Q: What are the two sequences?

A: The target is MutT, a NUDIX-family 8-oxo-dGTP pyrophosphatase from Devosiaceae: MIEKVCALPYRETSSALEVLSFLHPLAGRQFVKGTLETYEQPAIGAERELREESGLSIAASPILLGRDVIGFPPVPWHFYAFETTDLPDVSNHWTEDGGGLLFSFFWHPLDRDLNGEWHPIFHQAYRTIRASLPLIVRSDDRA

The starting binder is a nanobody: QVQLQESGGGLVQPGGSLRLSCAASGTVILDFGAGWYRQAPGKERELVASINFFDKTNYAESVEGRFTISRDNVKNTLYLQMNSLKPEDTAMYYCRDFDTDSWGQGTQVTVSS

The predicted pose of the binder on its target:
Amino acid sequence: MIEKVCALPYRETSSALEVLSFLHPLAGRQFVKGTLETYEQPAIGAERELREESGLSIAASPILLGRDVIGFPPVPWHFYAFETTDLPDVSNHWTEDGGGLLFSFFWHPLDRDLNGEWHPIFHQAYRTIRASLPLIVRSDDRA
Amino acid sequence: QVQLQESGGGLVQPGGSLRLSCAASGTVILDFGAGWYRQAPGKERELVASINFFDKTNYAESVEGRFTISRDNVKNTLYLQMNSLKPEDTAMYYCRDFDTDSWGQGTQVTVSS
């Protein structure tokens, strides 16, 4: 049974909560995702996929946002948030994935909808992200 | 695991045509995005053509105007129509799924007189 992880570095700006996203030059705009390996813990898988696709190793512990079934055929996804500070507004990462491709990273504000440059599975994922991430951040602020 | 099976390669004379097929099996549908790559002896694997979910295509400069990528989502199959073939098109051709990053085993295309 195939399962996926989705790794979501986030930051707060003065105007919005933002999540790290990237442009795949052949497949369009995405959140970091990948296939969970056999016997791999989902939090570890999320850290691995984030490192592989962005080069980031974030010291903050991953926070489980939730689980949802995404796509057709439906596949379980595990969503993990990573609190970040002091990351650049834009960056690039060469990955061995796709025979050596340049991924272009940017921050997507949660108060904005995704546009038509994102595959429908990411529109589905975004509903979960948009519903769950602010609750975690608001809870920390009040504690 | 995703399985991708290429077919349709063979020996053809310069100026000829071939149509490659890549059939996906298992639960994966090629509609996320997929591409054709090729590798000639002693060279690195290179992108030939790609198609994304919205049917936007990209082609290597060396094949543009001669090759056409297409997809049949009902048959879960990716195609590469290759026209006006040249000896420099000789290579092993591989299908790749961009969701799973899986590769097929390849199909050989040989263009020689």
């Amino acid at each position: 049974m195939i399962e996926k992880v989705c790794a979501l570095p986030y930051r707060e700006t003065s105007s919005a909560l933002e999540v790290l996203s990237f442009l795949h030059p052949l497949a369009g705009r995405q959140f970091v995702k990948g296939t969970l390996e056999t016997y791999e813990q989902p939090a570890i898988g999320a850290e691995r996929e984030l490192r592989e696709e962005s080069g980031l190793s974030i010291a903050a512990s991953p926070i489980l946002l939730g689980r949802d079934v995404i796509g057709f055929p439906p596949v379980p996804w595990h969503f993990y948030a990573f609190e970040t500070t002091d990351l650049p507004d834009v960056s690039n990462h060469w990955t061995e994935d796709g025979g050596g491709l340049l991924f272009s990273f940017f921050w997507h504000p949660l108060d904005r909808d995704l546009n038509g440059e994102w595959h429908p599975i990411f529109h589905q994922a975004y509903r979960t992200i948009r519903a769950s991430l602010p609750l975690i951040v608001r809870s920390d602020d009040r504690a | 695991q995703v399985q991708l099976q290429e077919s349709g390669g063979g020996l053809v004379q310069p100026g000829g045509s071939l149509r490659l097929s890549c059939a996906a099996s298992g639960t994966v549908i090629l509609d996320f995005g997929a591409g054709w790559y090729r590798q000639a002896p002693g060279k690195e694997r290179e992108l030939v053509a790609s198609i994304n979910f919205f049917d936007k295509t990209n082609y290597a400069e060396s094949v543009e105007g001669r090759f056409t990528i297409s997809r049949d989502n009902v048959k879960n199959t990716l195609y590469l129509q290759m026209n006006s073939l040249k000896p420099e098109d000789t290579a092993m051709y591989y299908c790749r799924d961009f969701d799973t990053d899986s590769w097929g085993q390849g199909t050989q295309v040989t263009v020689s007189s």

Numbering runs sequentially along each chain, without an antibody scheme.

Q: Where does the nanobody sit?

A: CDR1 reaches a patch around the target's Ala27, His119 and Phe122, and CDR2 lies along target residues 116 to 120. CDR3 meets the target's Leu26, Lys4, Lys33 and Asp97. All structures here are computed, and every binding outcome is judged from those models, not measured.

Each trial mutates the template, meaning the best binder so far. Residues it touches belong to the target unless marked otherwise.

Q: The first trial makes Asp31Thr and Phe32Val in CDR1. Asp31 grazes the target's His119, while Phe32 packs against Ala27, Gln30, Lys33, His119, Ile121 and Phe122. What is the expected effect on binding?

A: It is expected to diminish greatly. No reliable pose emerges. Valine may be too short for this patch, though the change at 31 could also contribute.

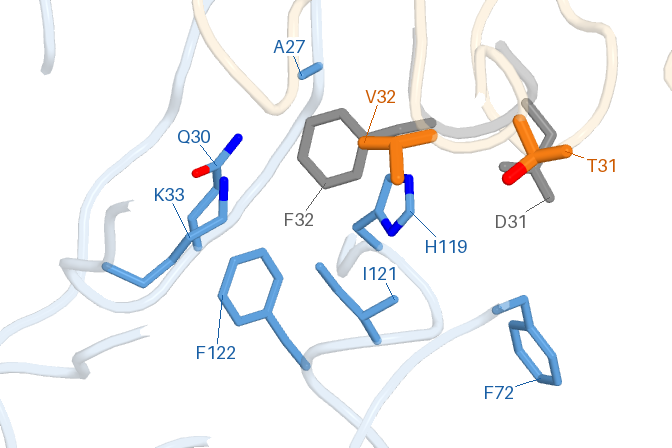
Phe32Val and Asp31Thr near His119, Ile121 and Phe122, with old side chains gray, new ones orange and target residues blue. Throughout, dashed lines are the polar contacts of just the one model drawn; the description keeps to bonds found in a majority of the models.

Q: In CDR2, Phe53 rests on the target's His119 and Pro120, and Phe54 on Gly116, Glu117 and Trp118. Briefly, Phe53Asn with Phe54Tyr?

A: The pair severely impairs predicted binding. The nanobody cannot be placed with confidence. Losing the ring at 53 is a plausible cause, but neither mutation is tested alone.

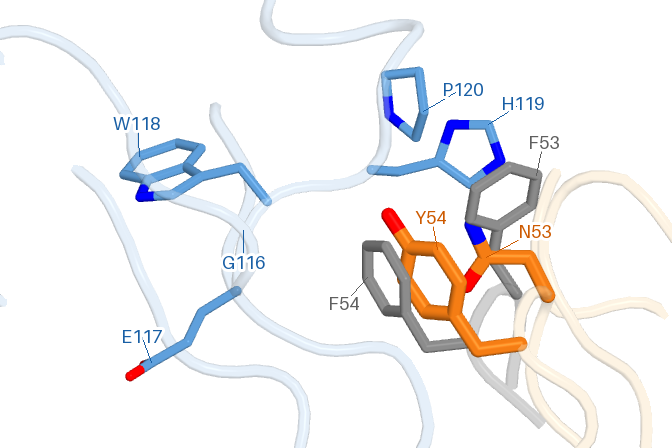
Phe54Tyr and Phe53Asn beside target residues Gly116 to Pro120.

Q: Phe53 covers His119 and Pro120, and CDR3's Asp101 lies near the target's Asp97. How do Phe53Tyr and Asp101Lys change binding?

A: They boost predicted binding, and this becomes the template. Tyr53 keeps the same partners, Lys101 forms salt bridges with the target's Glu49 and Glu53, and the binder's Asn58 now meets Leu26. Trading repulsion for attraction probably helps, although the hydroxyl's share is unknown.

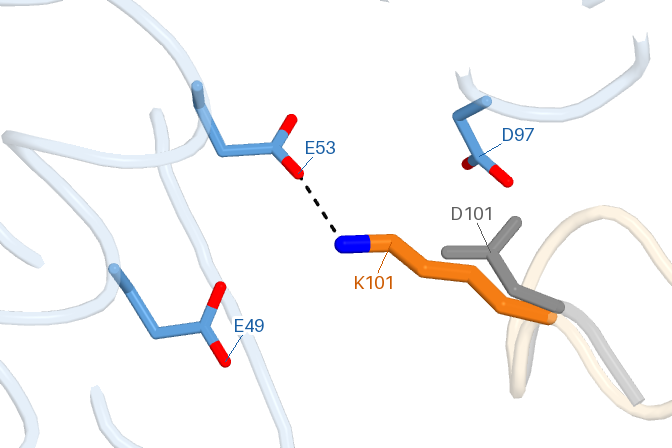
Asp101Lys with the target's Glu49, Glu53 and Asp97.

Q: Tyr53 sits on His119 and Pro120, and CDR3's Arg96 pairs with the target's Asp97. Is the binder worse after Tyr53Met and Arg96Tyr?

A: Yes, it is predicted to bind worse. Met53 touches Trp118 and His119 but leaves Pro120. Tyr96 hydrogen-bonds to the backbone of Gly98, which may be poor compensation for a lost salt bridge.

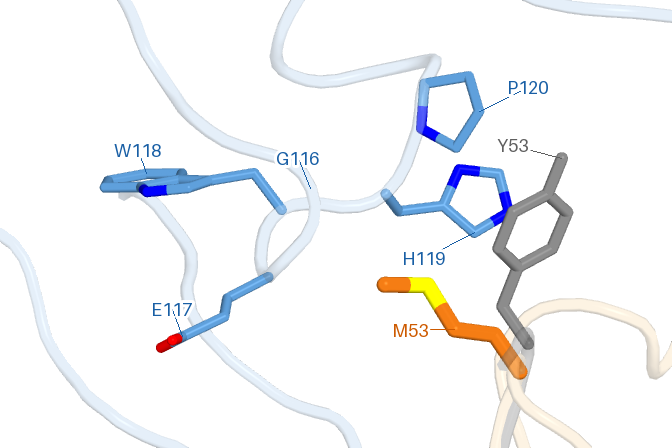
Tyr53Met beside target residues Gly116 to Pro120.

Q: CDR2's Asn52 only brushes the target's Leu26 and Ala27. Does Asn52Phe enhance binding?

A: No, it sharply reduces predicted binding. Phe52 packs against His24, Leu26 and Ala27, but the pose shifts, and the binder's Leu47 and Ser50 lose Leu26. The ring seems to make room for itself at its neighbours' expense.

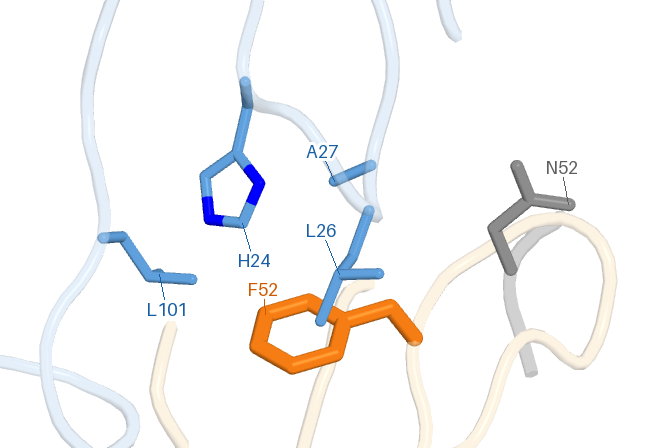
Asn52Phe with the target's His24, Leu26 and Ala27.

Q: Tyr53 contacts His119 and Pro120, and CDR3's Phe98 lies against the target's Leu26. What should Tyr53Ile with Phe98Ile do?

A: They are expected to diminish binding. Ile53 touches Ala27 and His119 and makes a backbone hydrogen bond with Leu26, but gives up Pro120. Ile98 reaches His24 and Leu26, while the binder's Leu47 and Ser50 leave Leu26. Branched chains may match these surfaces less well than flat rings.

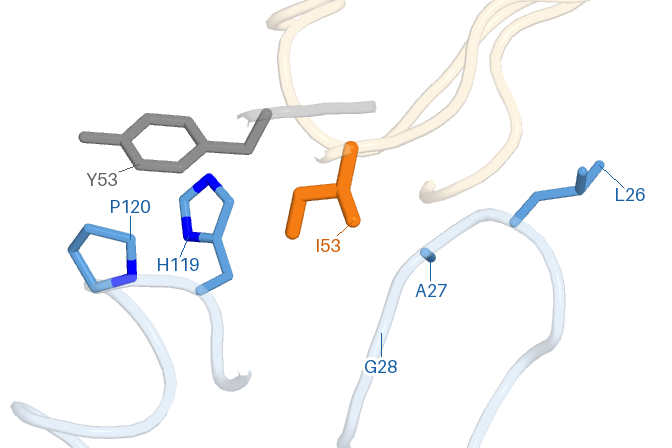
Tyr53Ile with the target's Leu26, Ala27, His119 and Pro120.

Q: Asp31 skims His119, and Phe32 fills the patch between Ala27 and Phe122. Asp31Ser with Phe32Trp, in brief?

A: They badly impair modelled binding. Ser31 has no stable partner. Trp32 keeps Lys33, His119, Ile121 and Phe122 but loses Ala27 and Gln30. The larger ring may fit poorly, or Asp31 may matter more than its light contact suggests.

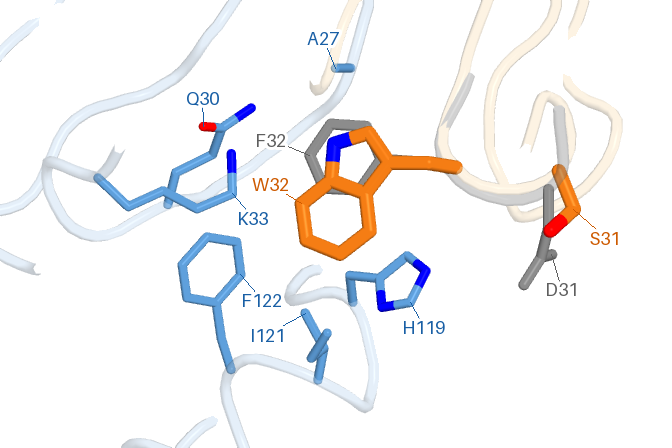
Phe32Trp and Asp31Ser near the target's Ala27, Lys33, His119 and Phe122.

Q: CDR1's Thr27 touches the target's Ile2, and Phe98 touches Leu26. How do Thr27Ile and Phe98Pro alter binding?

A: They erode predicted binding heavily. Ile27 adds Pro73, but Pro98 loses Leu26 and scarcely reaches His24. Proline removes a broad hydrophobic face and restricts the backbone, making it the likelier cause.

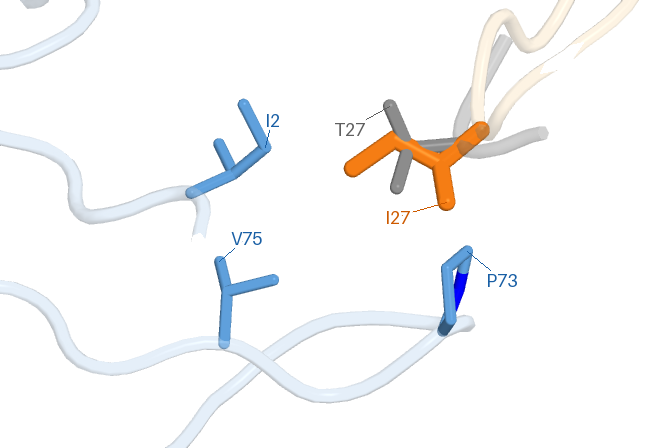
Thr27Ile with the target's Ile2, Pro73 and Val75.

Q: Phe54 lies along the target's Gly116, Glu117 and Trp118. Does Phe54Trp leave a worse binder than the template?

A: No, it is predicted to bind better, and Trp54 is carried forward. It packs against Gly28, Glu117, Trp118 and His119 and hydrogen-bonds to the backbone of Gly116. This lone mutation earns the credit, probably because the indole offers both more surface and an NH donor.

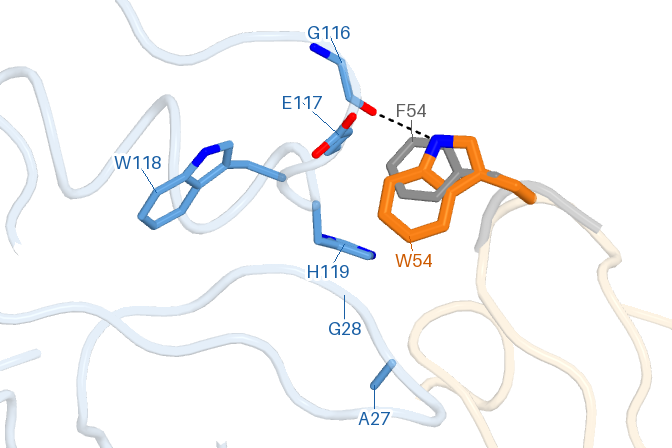
Phe54Trp with the target's Gly28 and Gly116 to His119.

Q: CDR1's Ile29 rests on the target's Phe72 and Pro73, and Asn52 brushes Leu26 and Ala27. Do Ile29Val and Asn52Thr enhance binding?

A: No, predicted binding is about the same, and the template stays. Val29 only grazes Phe72 and Pro73, and Thr52 grazes Leu26. Close packing at 29 appears dispensable, and 52 seems to tolerate another small residue.

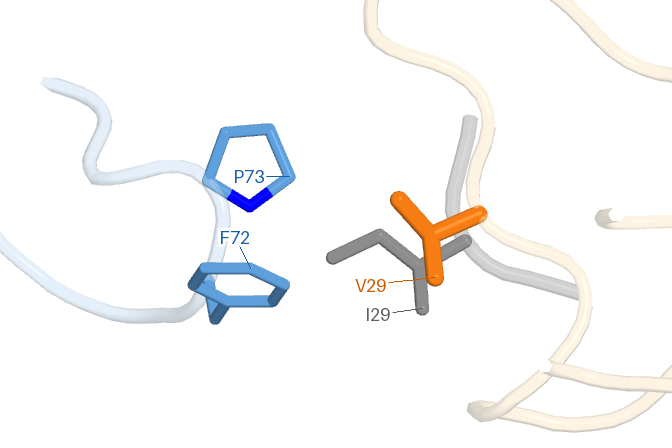
Ile29Val with the target's Phe72 and Pro73.

Q: In CDR3, Phe98 meets Leu26, while Asp99 forms salt bridges with the target's Lys4 and Lys33 and a backbone hydrogen bond to Lys33. What is expected of Phe98Tyr with Asp99Met?

A: Binding is expected to weaken. Tyr98 keeps Leu26 and adds Ala27. Met99 reaches Ile121, which the binder's Phe32 loses. Leaving both lysines without their acidic partner is the likeliest cost.

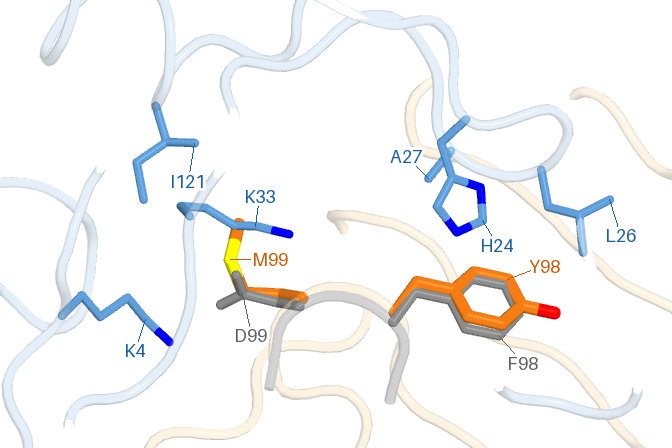
Asp99Met and Phe98Tyr with the target's Lys4, Leu26, Lys33 and Ile121.

Q: Asp31 lightly touches His119, and Tyr53 covers His119 and Pro120. In short, Asp31His with Tyr53Val?

A: They greatly impair predicted binding. The modelling yields no trustworthy arrangement. The result fits a preference for a ring at 53, though Asp31His could also be responsible.

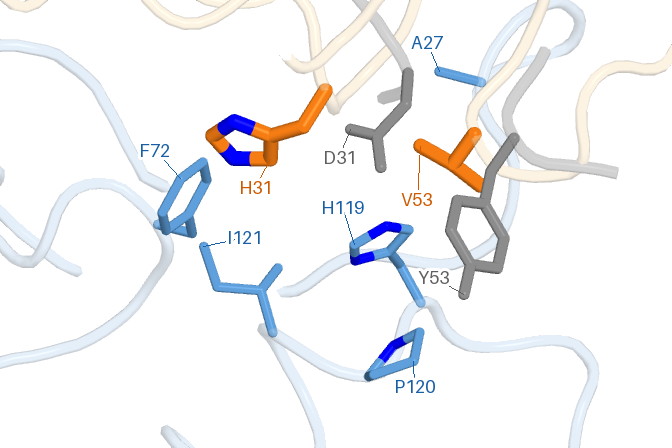
Tyr53Val and Asp31His near the target's His119 and Pro120.

Q: Phe32 occupies the Ala27 and His119 patch, and Trp54 spans Gly28 and Gly116 to His119. How do Phe32Met and Trp54Arg change binding?

A: They erode it substantially in the prediction. Met32 loses Ala27 and Gln30, as Trp32 does. Arg54 keeps the hydrogen bond to Gly116 but none of the packing. The binder's Asp31 and Tyr53 gain hydrogen bonds, which apparently cannot replace the lost surface.

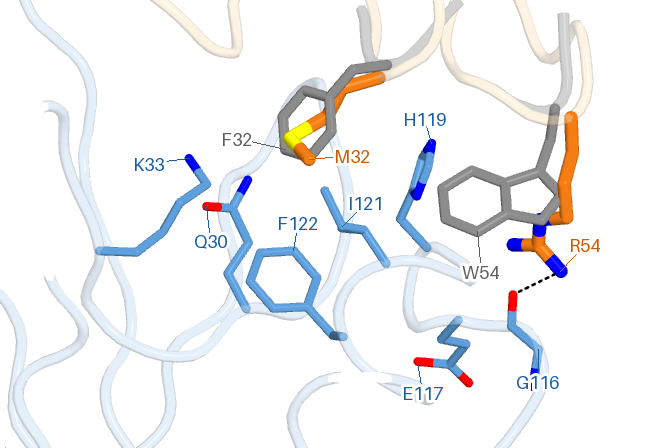
Phe32Met and Trp54Arg with the target's Lys33, Gly116, His119 and Phe122.

Q: CDR2's Ser50 just reaches the target's Leu26. Is the binder worse after Ser50Gly?

A: Yes, it is predicted to bind worse. Gly50 makes no lasting contact, while the binder's Asn52 gains a hydrogen bond to Leu26's backbone. These small changes hardly explain the decline, though glycine may loosen the strand.

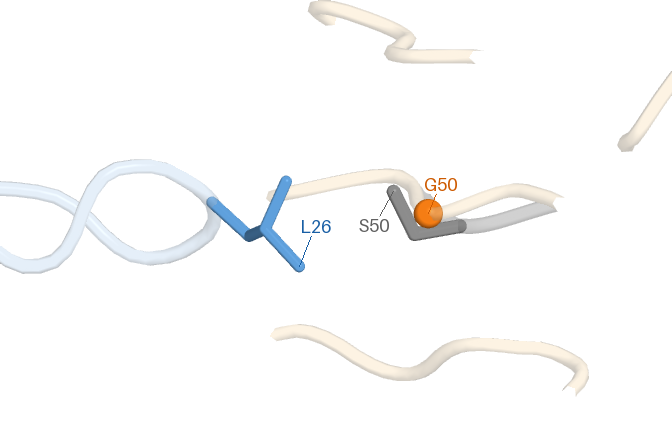
Ser50Gly beside the target's Leu26.

Q: Thr27 now touches Ile2 and Pro73, and Asn52 skims Leu26 and Ala27. Does the variant with Thr27Ile and Asn52Arg bind more strongly?

A: No, predicted binding falls. Ile27 keeps the same partners. Arg52 packs against Ala27 and forms a salt bridge with Glu117, but the binder's Trp54 loses Trp118 and His119. Bulk at 52 again seems to disturb its neighbours.

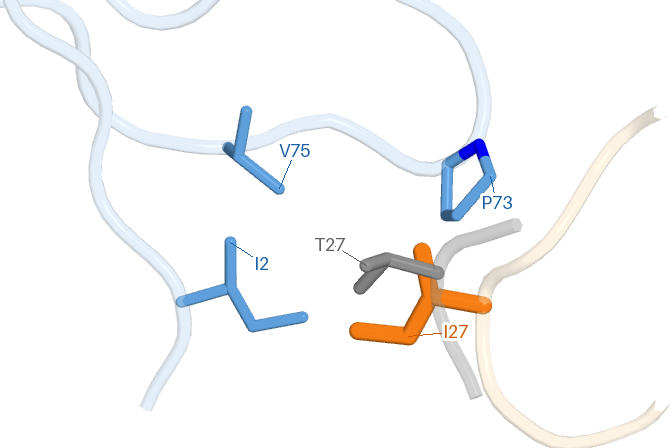
Thr27Ile beside the target's Ile2, Pro73 and Val75.

Q: Ser50 grazes Leu26, and CDR3's Thr100 grazes the target's Thr35. What effect is expected from Ser50Glu with Thr100Leu?

A: They are expected to diminish binding markedly. Glu50 presses against Leu26, and Leu100 only skims Lys4 and Thr35. The binder's Leu47 loses Leu26, Asp99 loses its backbone hydrogen bond, and Lys101 loses Glu49. A charge against leucine may be unfavorable, or Leu100 may unsettle CDR3.

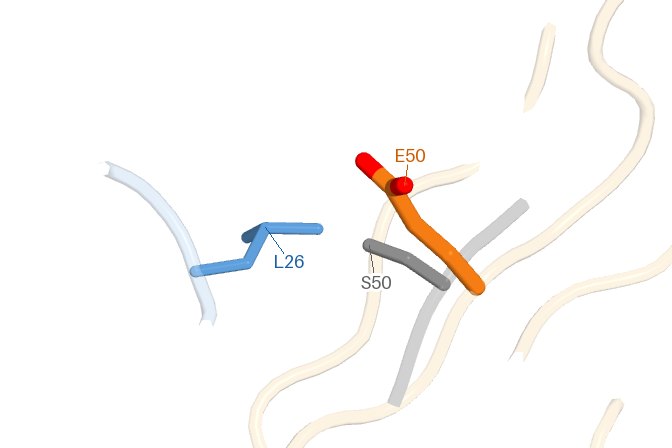
Ser50Glu beside the target's Leu26.

Q: Phe32 packs around Ala27 and His119, and Asp99 pairs with Lys4 and Lys33. Briefly, Phe32Ser with Asp99Lys?

A: They impair predicted binding drastically. No dependable complex is found. Serine removes hydrophobic surface and lysine would face two like charges, so either could suffice.

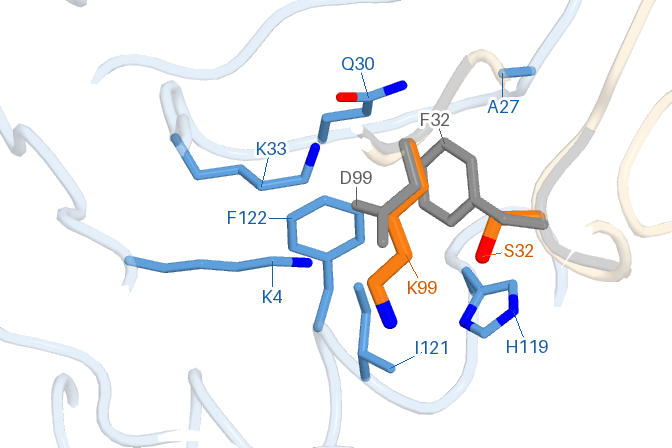
Phe32Ser and Asp99Lys, laid onto the template's pose, near the target's Lys4, Lys33 and His119.

Q: Ile29 lies on Phe72 and Pro73, and Phe32 touches Ala27, Gln30, Lys33, His119, Ile121 and Phe122. How do Ile29Thr and Phe32Leu change binding?

A: They boost predicted binding, giving a new template. Thr29 only brushes Phe72 and Pro73, Leu32 keeps just Ala27 and His119, and the binder's Asp31 hydrogen-bonds to His119. That bond also appears in losing variants, so the contacts do not really explain the gain. Leucine does retain Ala27, which tryptophan and methionine lose, but neither mutation can be credited alone.

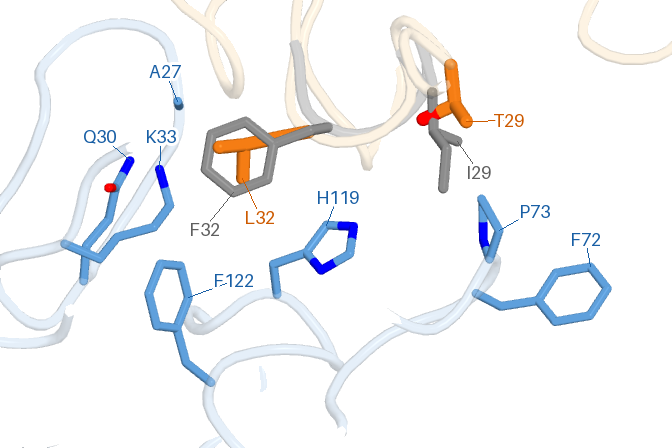
Phe32Leu and Ile29Thr with the target's Ala27, Phe72, Pro73 and His119.

Q: Which design is best overall?

A: That one, carrying Ile29Thr, Phe32Leu, Phe53Tyr, Phe54Trp and Asp101Lys. It is predicted to bind far better than the start, with a confidently modelled interface.

Its sequence is: QVQLQESGGGLVQPGGSLRLSCAASGTVTLDLGAGWYRQAPGKERELVASINYWDKTNYAESVEGRFTISRDNVKNTLYLQMNSLKPEDTAMYYCRDFDTKSWGQGTQVTVSS

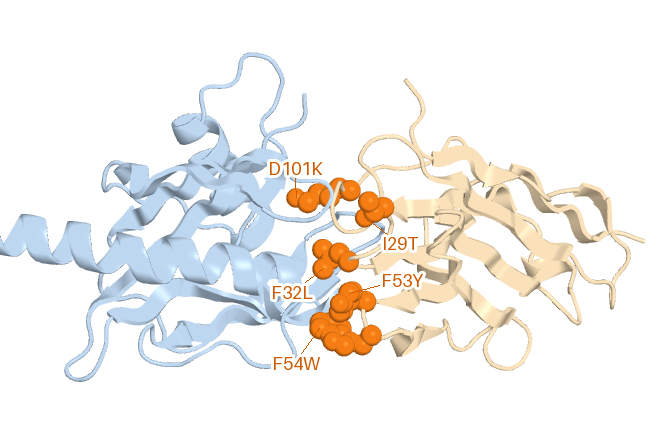
The final complex, with the target pale blue, the binder pale orange and side chains that differ from the start as orange spheres.

Q: What does this target want from a binder?

A: The predictions favor aromatic residues in CDR2: tryptophan at 54 along the target's Gly116 to His119, the best-isolated gain, and tyrosine at 53 over His119 and Pro120. In CDR1 they favor leucine or phenylalanine at 32, against Ala27 and His119, with Asp31 kept beside it. Position 29 can be smaller.

In CDR3 they favor complementary charges: Asp99 for the target's Lys4 and Lys33, Lys101 for its Glu49 and Glu53, and Arg96 for its Asp97. The binder's Phe98, Leu47, Ser50 and Asn58 gather around the target's Leu26.

The clearest things to avoid are bulk at 52 and glycine at 50. On evidence from paired mutations, the predictions also disfavor losing the rings at 53, 54 or 98, placing very small residues, tryptophan or methionine at 32, putting glutamate at 50, and removing the acid at 99. A new contact tends to disappoint when it displaces those already in place.